# Interface mutations in a nanobody designed against a UPF0033 domain

The target is a UPF0033 domain-containing protein from Alphaproteobacteria.

Target sequence: MTENHSENTLDLSGLLCPLPVLKARKRLEGMAPGAILKVIATDPMSAIDMPHFCNEQGHELLDQQQHGPALIFRIRRS

Starting nanobody (VHH), numbered sequentially along the chain: EVQLVESGGGLVKPGGSLRLSCAASGFTSDNYLDAWFRQAPGKEREFVSAILSGGTTAYADSVKGRFTISRDNAKNSLYLQMNSLRAEDTAVYYCARFELLREGRRIKQYAYWGQGTLVTVSS

Co-folded model of the target and the binder:
């Protein structure tokens, strides 16, 4: 039995709206409440869609940063 | 207190060009995204273009290569240069700003919209 502390990461680089939100939604549905998902996206529309998705689904957006062409979101599963 | 005001709409012939402006005032966040949306009669509002505060841009497929978004931070103004206009570009164009504010340990997004400016492309 292995116990590791790692950040769940979902790399959605290159995908265009609406795919980043749809894939983040699917991944979060499979995670335990309270778990944190790191999402990487390069479509600037994600800066609009991802926070809206979090609000509508009750997930907590903990962080949103831009590193070069990438947008990095940290989302806590409700 | 915060305000977005579009201008530059009008009537133009197919193949022509038009430049839209959006003046922003009252905003204090340095973490935001500016965007243009449009709504044709009888249709849903649709995304046209966006520019993040860091300068990264995006365009809807239908306008790529014809439209250019830009921002002048010194004037707090957002622009949309529209070239090679087509009849299907006829719409009310809205500018929008999406601000991100840290509230405690989380980030919240706030959306602000302008009043819209009409662009008509007709022979």

Every structure and outcome here comes from computational prediction, not from measurement.

## Trial 1: R106S+Q109R

With R106S+Q109R in CDR3, the nanobody ranks worse than the starting design, which remains the current lead. Binder R106 originally forms a salt bridge with target E60, while binder Q109 hydrogen-bonds to the backbone of target A47 and rests against P51. The variant cannot be placed reliably, so its contacts are unknown. Serine removes the charge that pairs with E60, and arginine may be too long for the glutamine's site.

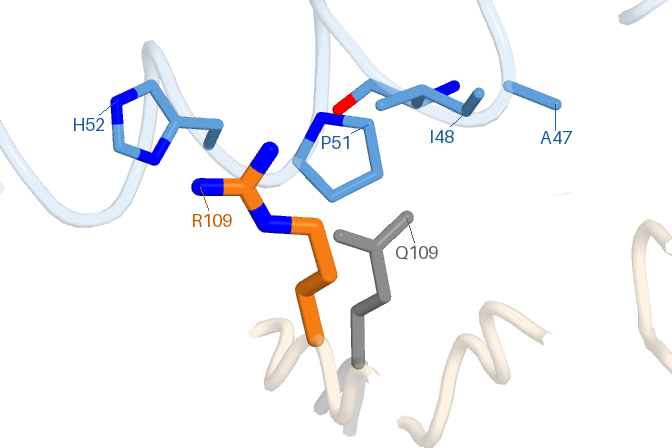
Q109R laid onto the earlier pose, with the old side chain in gray, the new one in orange and target A47, I48, P51 and H52 in blue. Throughout, dashed lines are the polar contacts of just the one model drawn; the description keeps to bonds found in a majority of the models.

## Trial 2: G54L+I107M

The modelled interface improves with G54L+I107M, and both mutations are carried forward. In CDR2, position 54 only grazes target Q66 as either glycine or leucine. In CDR3, M107 keeps the backbone-to-backbone hydrogen bond and packing with target strand residue L61, but loses isoleucine's contact with D63. Binder L52 also stops packing against target Q66. These contacts do not explain the gain.

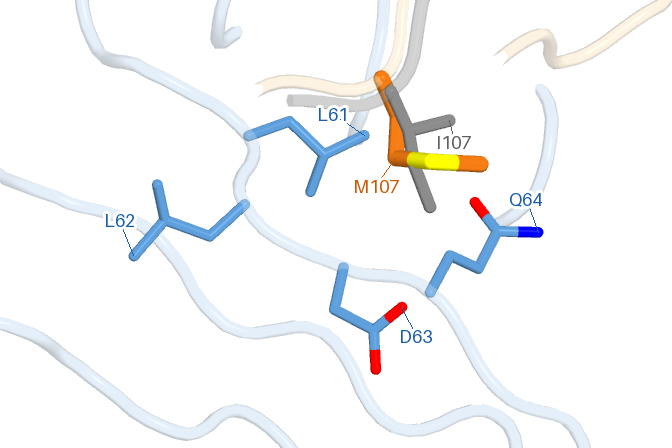
I107M beside target L61, L62, D63 and Q64.

## Trial 3: L52I+R102K

Predicted binding is far weaker with L52I+R102K, and the pair is dropped. In the current lead, CDR2 residue L52 lies against target P44, and CDR3 residue R102 combines a salt bridge to target D63 with a hydrogen bond to the L62 backbone. Although both mutations are conservative, no dependable binding mode emerges. Lysine keeps the charge but may not reproduce arginine's hydrogen-bonding geometry, and isoleucine branches closer to the backbone than leucine.

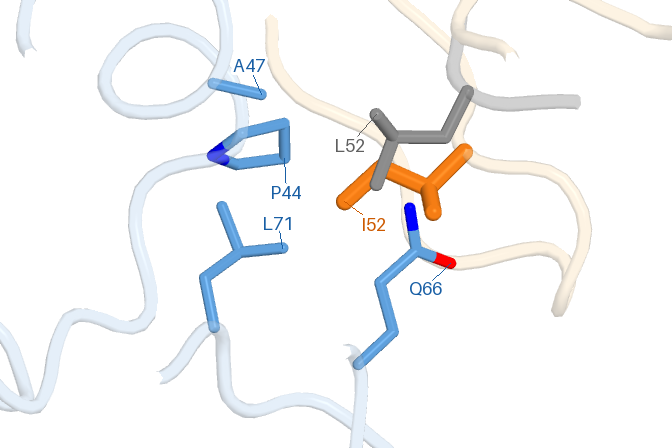
L52I with target P44, A47, Q66 and L71.

## Trial 4: R102W+R105N

By the model, R102W+R105N makes the nanobody much less likely to bind, so the current lead stands. The variant's position on the target is uncertain. Asparagine removes the positive charge that binder R105 holds near target R76, which could be favorable, but tryptophan cannot replace the salt bridge from binder R102 to target D63. That loss may outweigh any relief from repulsion.

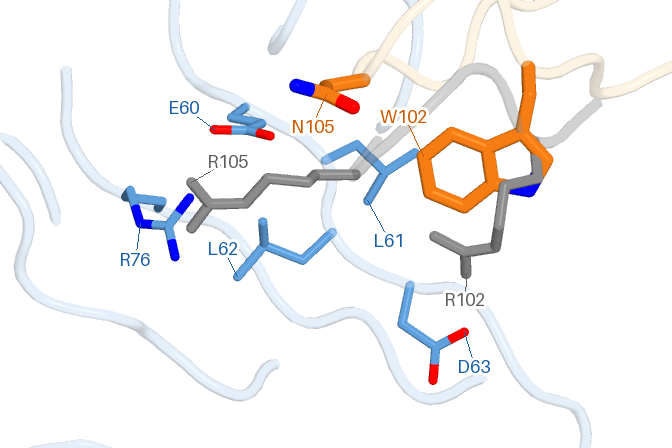
R102W and R105N near target E60, L61, L62, D63 and R76.

## Trial 5: L100F+M107F

The CDR3 pair L100F+M107F is expected to hurt and is not kept. Binder L100 contacts target P51, L61 and Q64, whereas F100 contacts A47 and Q64. Binder F107 retains the interactions with target L61 and adds packing on D63 and Q64.

Elsewhere, binder N31 gains a hydrogen bond to the target Q64 backbone, and binder L52 reaches Q66. However, binder L33 moves from target I48 to P44, and binder Q109 loses its hydrogen bond to the I48 backbone. The rings may improve contact with the target's strands at the expense of its helix.

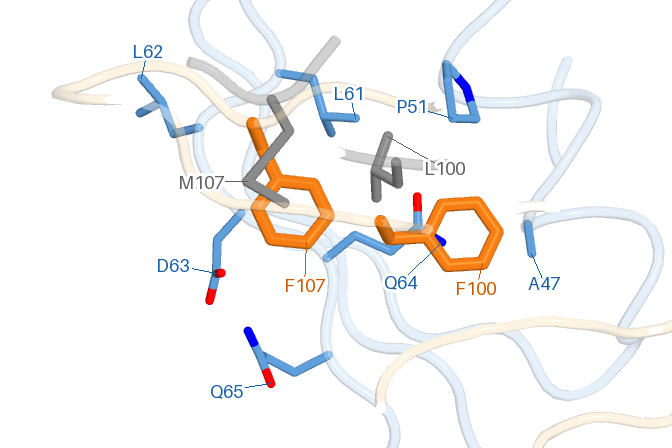
L100F and M107F among target A47, P51, L61, D63 and Q64.

## Trial 6: K108Y+Q109V

The modelled interface deteriorates with K108Y+Q109V, leaving the current lead unchanged. Binder position 108 only brushes target N55 before and after. V109 packs against target I48 and P51, but its side chain cannot make glutamine's hydrogen bonds to the A47 and I48 backbone. Binder M107 also loses its backbone bond to target L61. New packing of binder L52 on target Q66 and binder R105 on target E60 apparently fails to compensate.

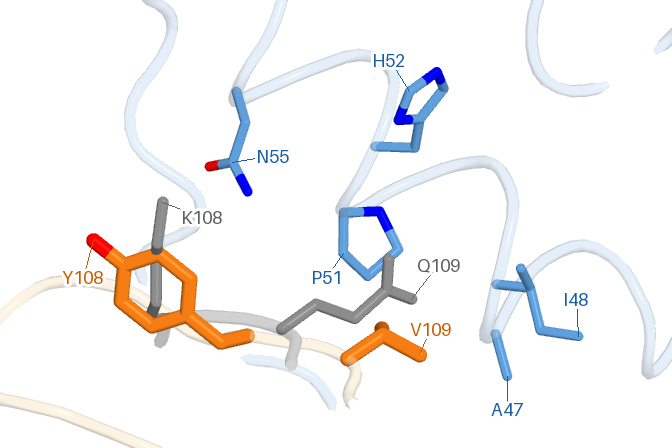
K108Y and Q109V alongside target A47, I48, P51, H52 and N55.

## Trial 7: L54D+A58G+M107I

The L54D+A58G+M107I variant ranks far worse and is set aside. It has no trustworthy modelled placement. Glycine removes the methyl group that binder A58 presents to target P44, and aspartate introduces a charge at the interface edge near target Q66. M107I restores a residue that contacts target L61 in the starting design, so the CDR2 mutations are the likelier cause, although neither is tested alone.

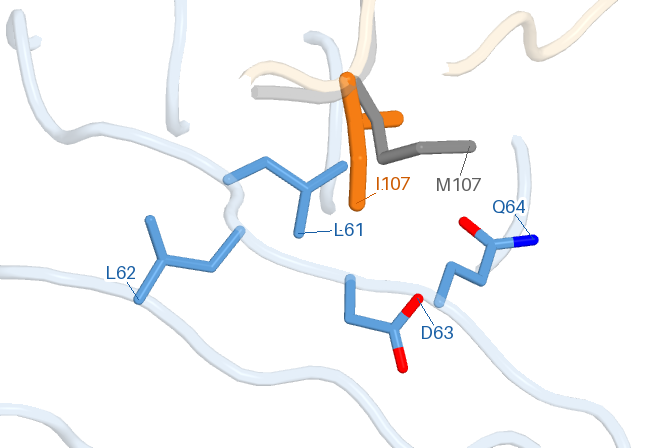
M107I laid onto the earlier pose, next to target L61, L62, D63 and Q64.

## Trial 8: L54G+A58P

Predicted binding is stronger with L54G+A58P, and this variant becomes the current lead. Binder position 54 remains marginal to target Q66, suggesting that leucine is dispensable there. P58 sits against target P44 as alanine did, and CDR1 residue L33 gains contact with target A47. Proline may stiffen this part of CDR2 or fit P44 more closely, but its effect cannot be separated from the return to glycine.

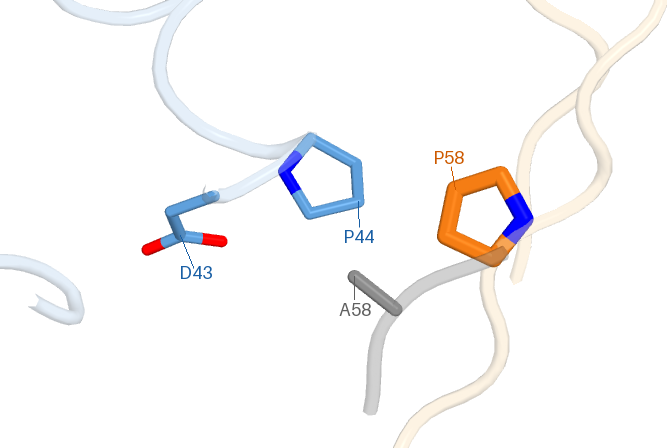
A58P next to target D43 and P44.

## Trial 9: P58I+R106K

With P58I+R106K, the nanobody is less likely to bind, by the model, and neither mutation is retained. Binder I58 still meets target P44, and binder K106 packs against target E60 as arginine does in the current lead. The contact partners are unchanged and offer no clear reason for the decline.

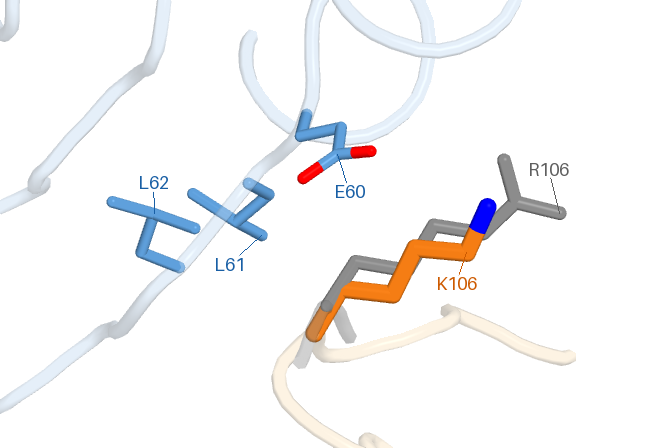
R106K with target E60, L61 and L62.

## Trial 10: L100I+R102L

L100I+R102L is expected to hurt considerably, so the current lead holds. Beforehand, binder L100 rests on target Q64 and binder R102 hydrogen-bonds to the target L62 backbone. Afterwards, the complex is too uncertain to interpret. A leucine side chain cannot donate that bond, which plausibly contributes, and the altered branching at position 100 may add to the cost.

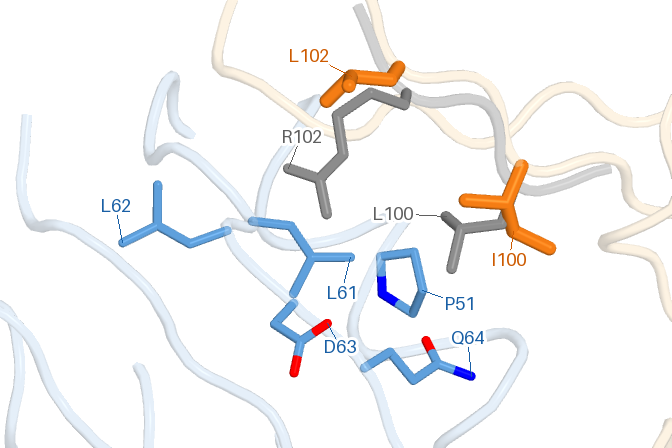
L100I and R102L laid onto the earlier pose, with target P51, L61, L62, D63 and Q64.

## Trial 11: M107K+Q109M

The combination M107K+Q109M ranks far worse and is discarded. In the current lead, binder M107 lies across target L61 and D63, while binder Q109 bonds to the target I48 backbone and touches P51. The model finds no convincing arrangement for the variant. Methionine lacks glutamine's amide, and lysine brings a charge next to the nonpolar L61 side chain, so either mutation could be responsible.

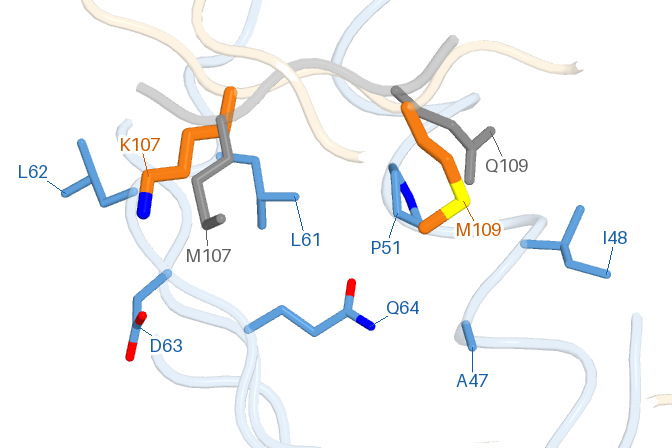
M107K and Q109M laid onto the earlier pose, with target A47, I48, P51, L61 and D63.

## Trial 12: P58Y+Q109L

Predicted binding is much weaker with P58Y+Q109L, and the current lead is unchanged. The new contacts cannot be assigned with confidence. Leucine resembles glutamine in size but cannot supply its side-chain hydrogen bond to the target I48 backbone. Tyrosine may also be too bulky where binder P58 meets target P44.

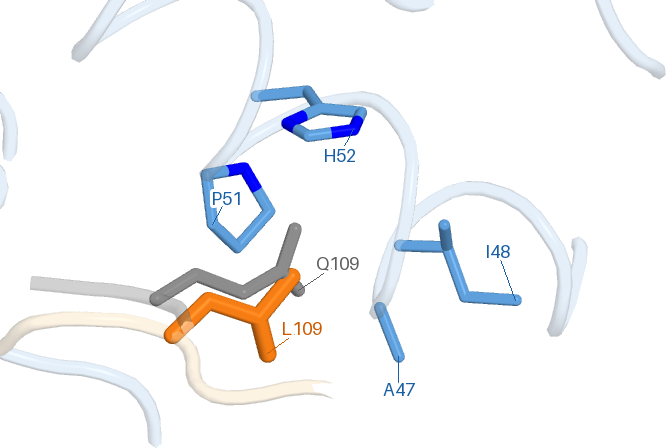
Q109L beside target A47, I48, P51 and H52.

## Trial 13: T56Y+M107L

T56Y+M107L is expected to help, and both mutations enter the current lead. In CDR2, T56 only skims target Q66, and the larger tyrosine extends this light contact to loop residue P69. Binder L107 preserves the backbone bond to target L61 and the packing on L61 and D63. Framework residue F37 gains contact with target I48, while binder L52 loses target P44. Tyrosine's reach may contribute, although these modest changes do not single out a cause.

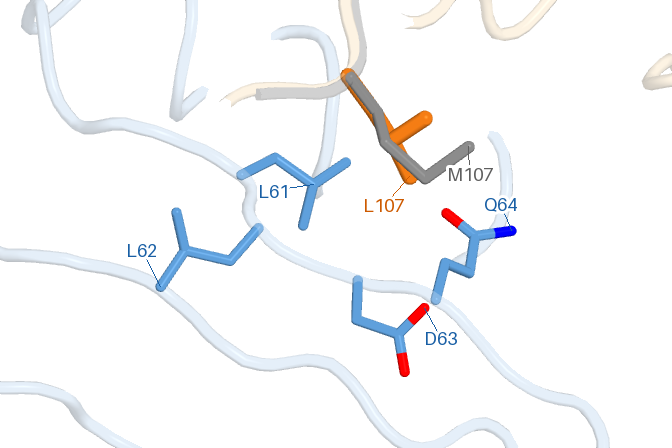
M107L against target L61, L62, D63 and Q64.

## Trial 14: F98I+L107Y+Q109V

By the model, the F98I+L107Y+Q109V variant is far less likely to bind, and it is not carried forward. No reliable complex is predicted. The mutations remove both the ring that binder F98 places on target I48 and the amide through which binder Q109 bonds to that residue's backbone. They also enlarge the side chain facing target L61 and D63. A poorer hold on the helix is a reasonable inference, consistent with the other Q109V variant in trial 6.

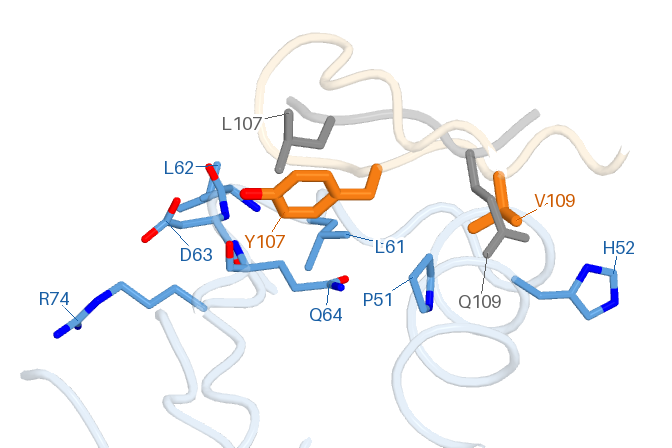
L107Y and Q109V laid onto the earlier pose, with target P51, H52, L61, D63 and R74.

## Trial 15: L52F+R102F+R105K

The modelled interface deteriorates sharply with L52F+R102F+R105K, so the current lead stays. Binder F52 packs against target A47, Q66 and L71, where leucine makes only glancing contact with A47 and Q66. In contrast, binder F102 loses arginine's hydrogen bond to the target L62 backbone. Binder K105 scarcely reaches L62, whereas R105 lies against target L62 and R76.

The nanobody also shifts on the target, and its L33 leaves target A47. The added CDR2 packing appears unable to offset a looser CDR3, and may itself contribute to the shift.

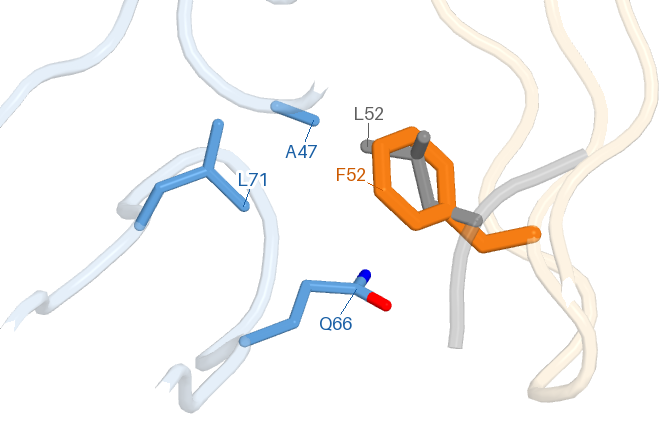
L52F with target A47, Q66 and L71.

## Trial 16: L33T+P58A+L107M

The L33T+P58A+L107M variant ranks better and becomes the current lead. In CDR1, T33 contacts target I48, whereas leucine contacts A47. Binder A58 and M107, both restored residues, keep the partners of the side chains they replace. Binder L52 now settles against target P44, A47 and L71, although binder F37 loses target I48. Smaller residues at positions 33 and 58 may let CDR2 sit closer, but no mutation can be credited individually.

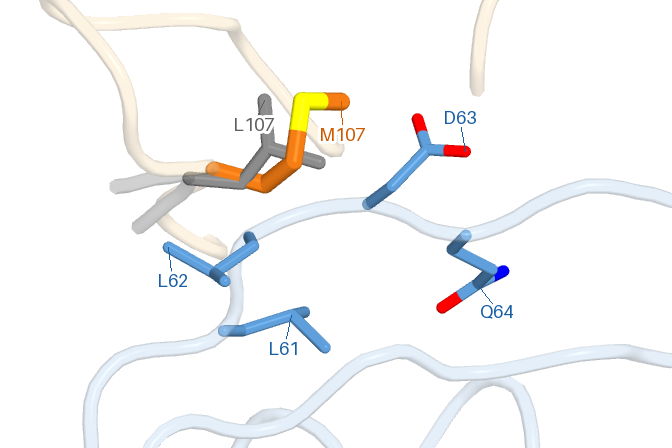
L107M alongside target L61, L62, D63 and Q64.

## Trial 17: L100F+R102S

With L100F+R102S, predicted binding is far weaker, and the pair is rejected. Binder F100 keeps leucine's contacts with target P51 and Q64. S102 makes no persistent contact, giving up arginine's salt bridge to target D63 and hydrogen bond to the L62 backbone. Binder R105 and M107 also lose packing on target E60 and L61, respectively, while binder L52 gains target Q66. These losses along the strand point toward R102S, although L100F also appears in the unfavorable trial 5.

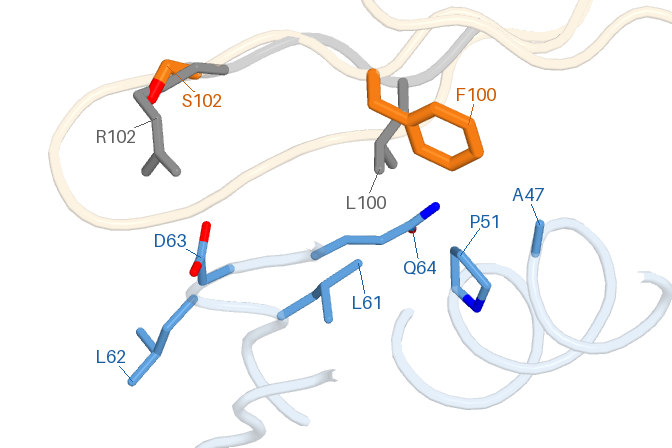
L100F and R102S near target A47, P51, L61, L62, D63 and Q64.

## Final design

The best design overall comes from trial 16 and differs from the start by L33T+T56Y+I107M. It ranks far better than the starting nanobody, and its interface is predicted with moderate confidence.

Final sequence: EVQLVESGGGLVKPGGSLRLSCAASGFTSDNYTDAWFRQAPGKEREFVSAILSGGYTAYADSVKGRFTISRDNAKNSLYLQMNSLRAEDTAVYYCARFELLREGRRMKQYAYWGQGTLVTVSS

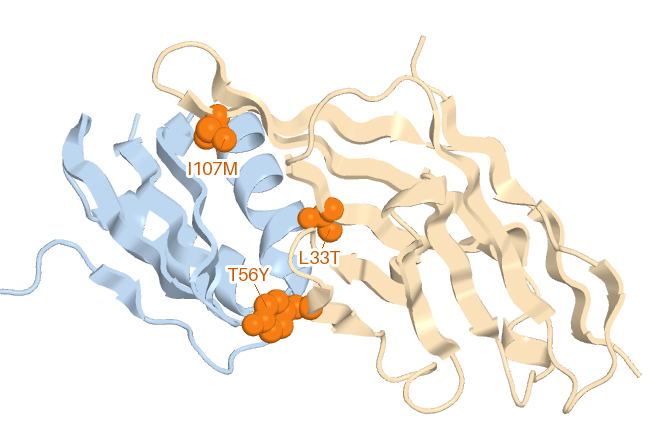
The final complex, with the target in pale blue, the binder in pale orange and side chains that differ from the start as orange spheres.

## What the target wants from a binder

The predictions favor a CDR3 that engages both the target's E60–Q64 strand and its neighboring helix. Along the strand, binder R102 pairs with D63 and bonds to the L62 backbone, while binder R105 and R106 form salt bridges with E60, although R105 remains near the like charge of target R76. Binder position 107 bonds backbone to backbone with L61 and suits methionine or leucine. On the helix, binder Q109 supplies an amide for the I48 backbone, and binder T33 and F98 pack against I48. Binder L100 spans the two elements, touching P51 and Q64.

Outside CDR3, the favored contacts are largely nonpolar. Binder L52 meets target P44, A47 and L71, and framework F47 covers target M45. Binder Y56 lies against target Q66, G68 and P69. Binder position 58 suits a compact alanine or proline facing P44.

The predictions argue most consistently against replacing R102 or Q109, since every variant that does so ranks worse, even with lysine at 102. Variants with phenylalanine or isoleucine at 52 or 100, aromatic or charged residues at 107, or glycine or bulky residues at 58 also fare poorly. Because every trial combines mutations, these preferences remain inferences about individual positions. Overall, the models favor preserving the CDR3 hydrogen bonds and salt bridges over exchanging them for hydrophobic bulk.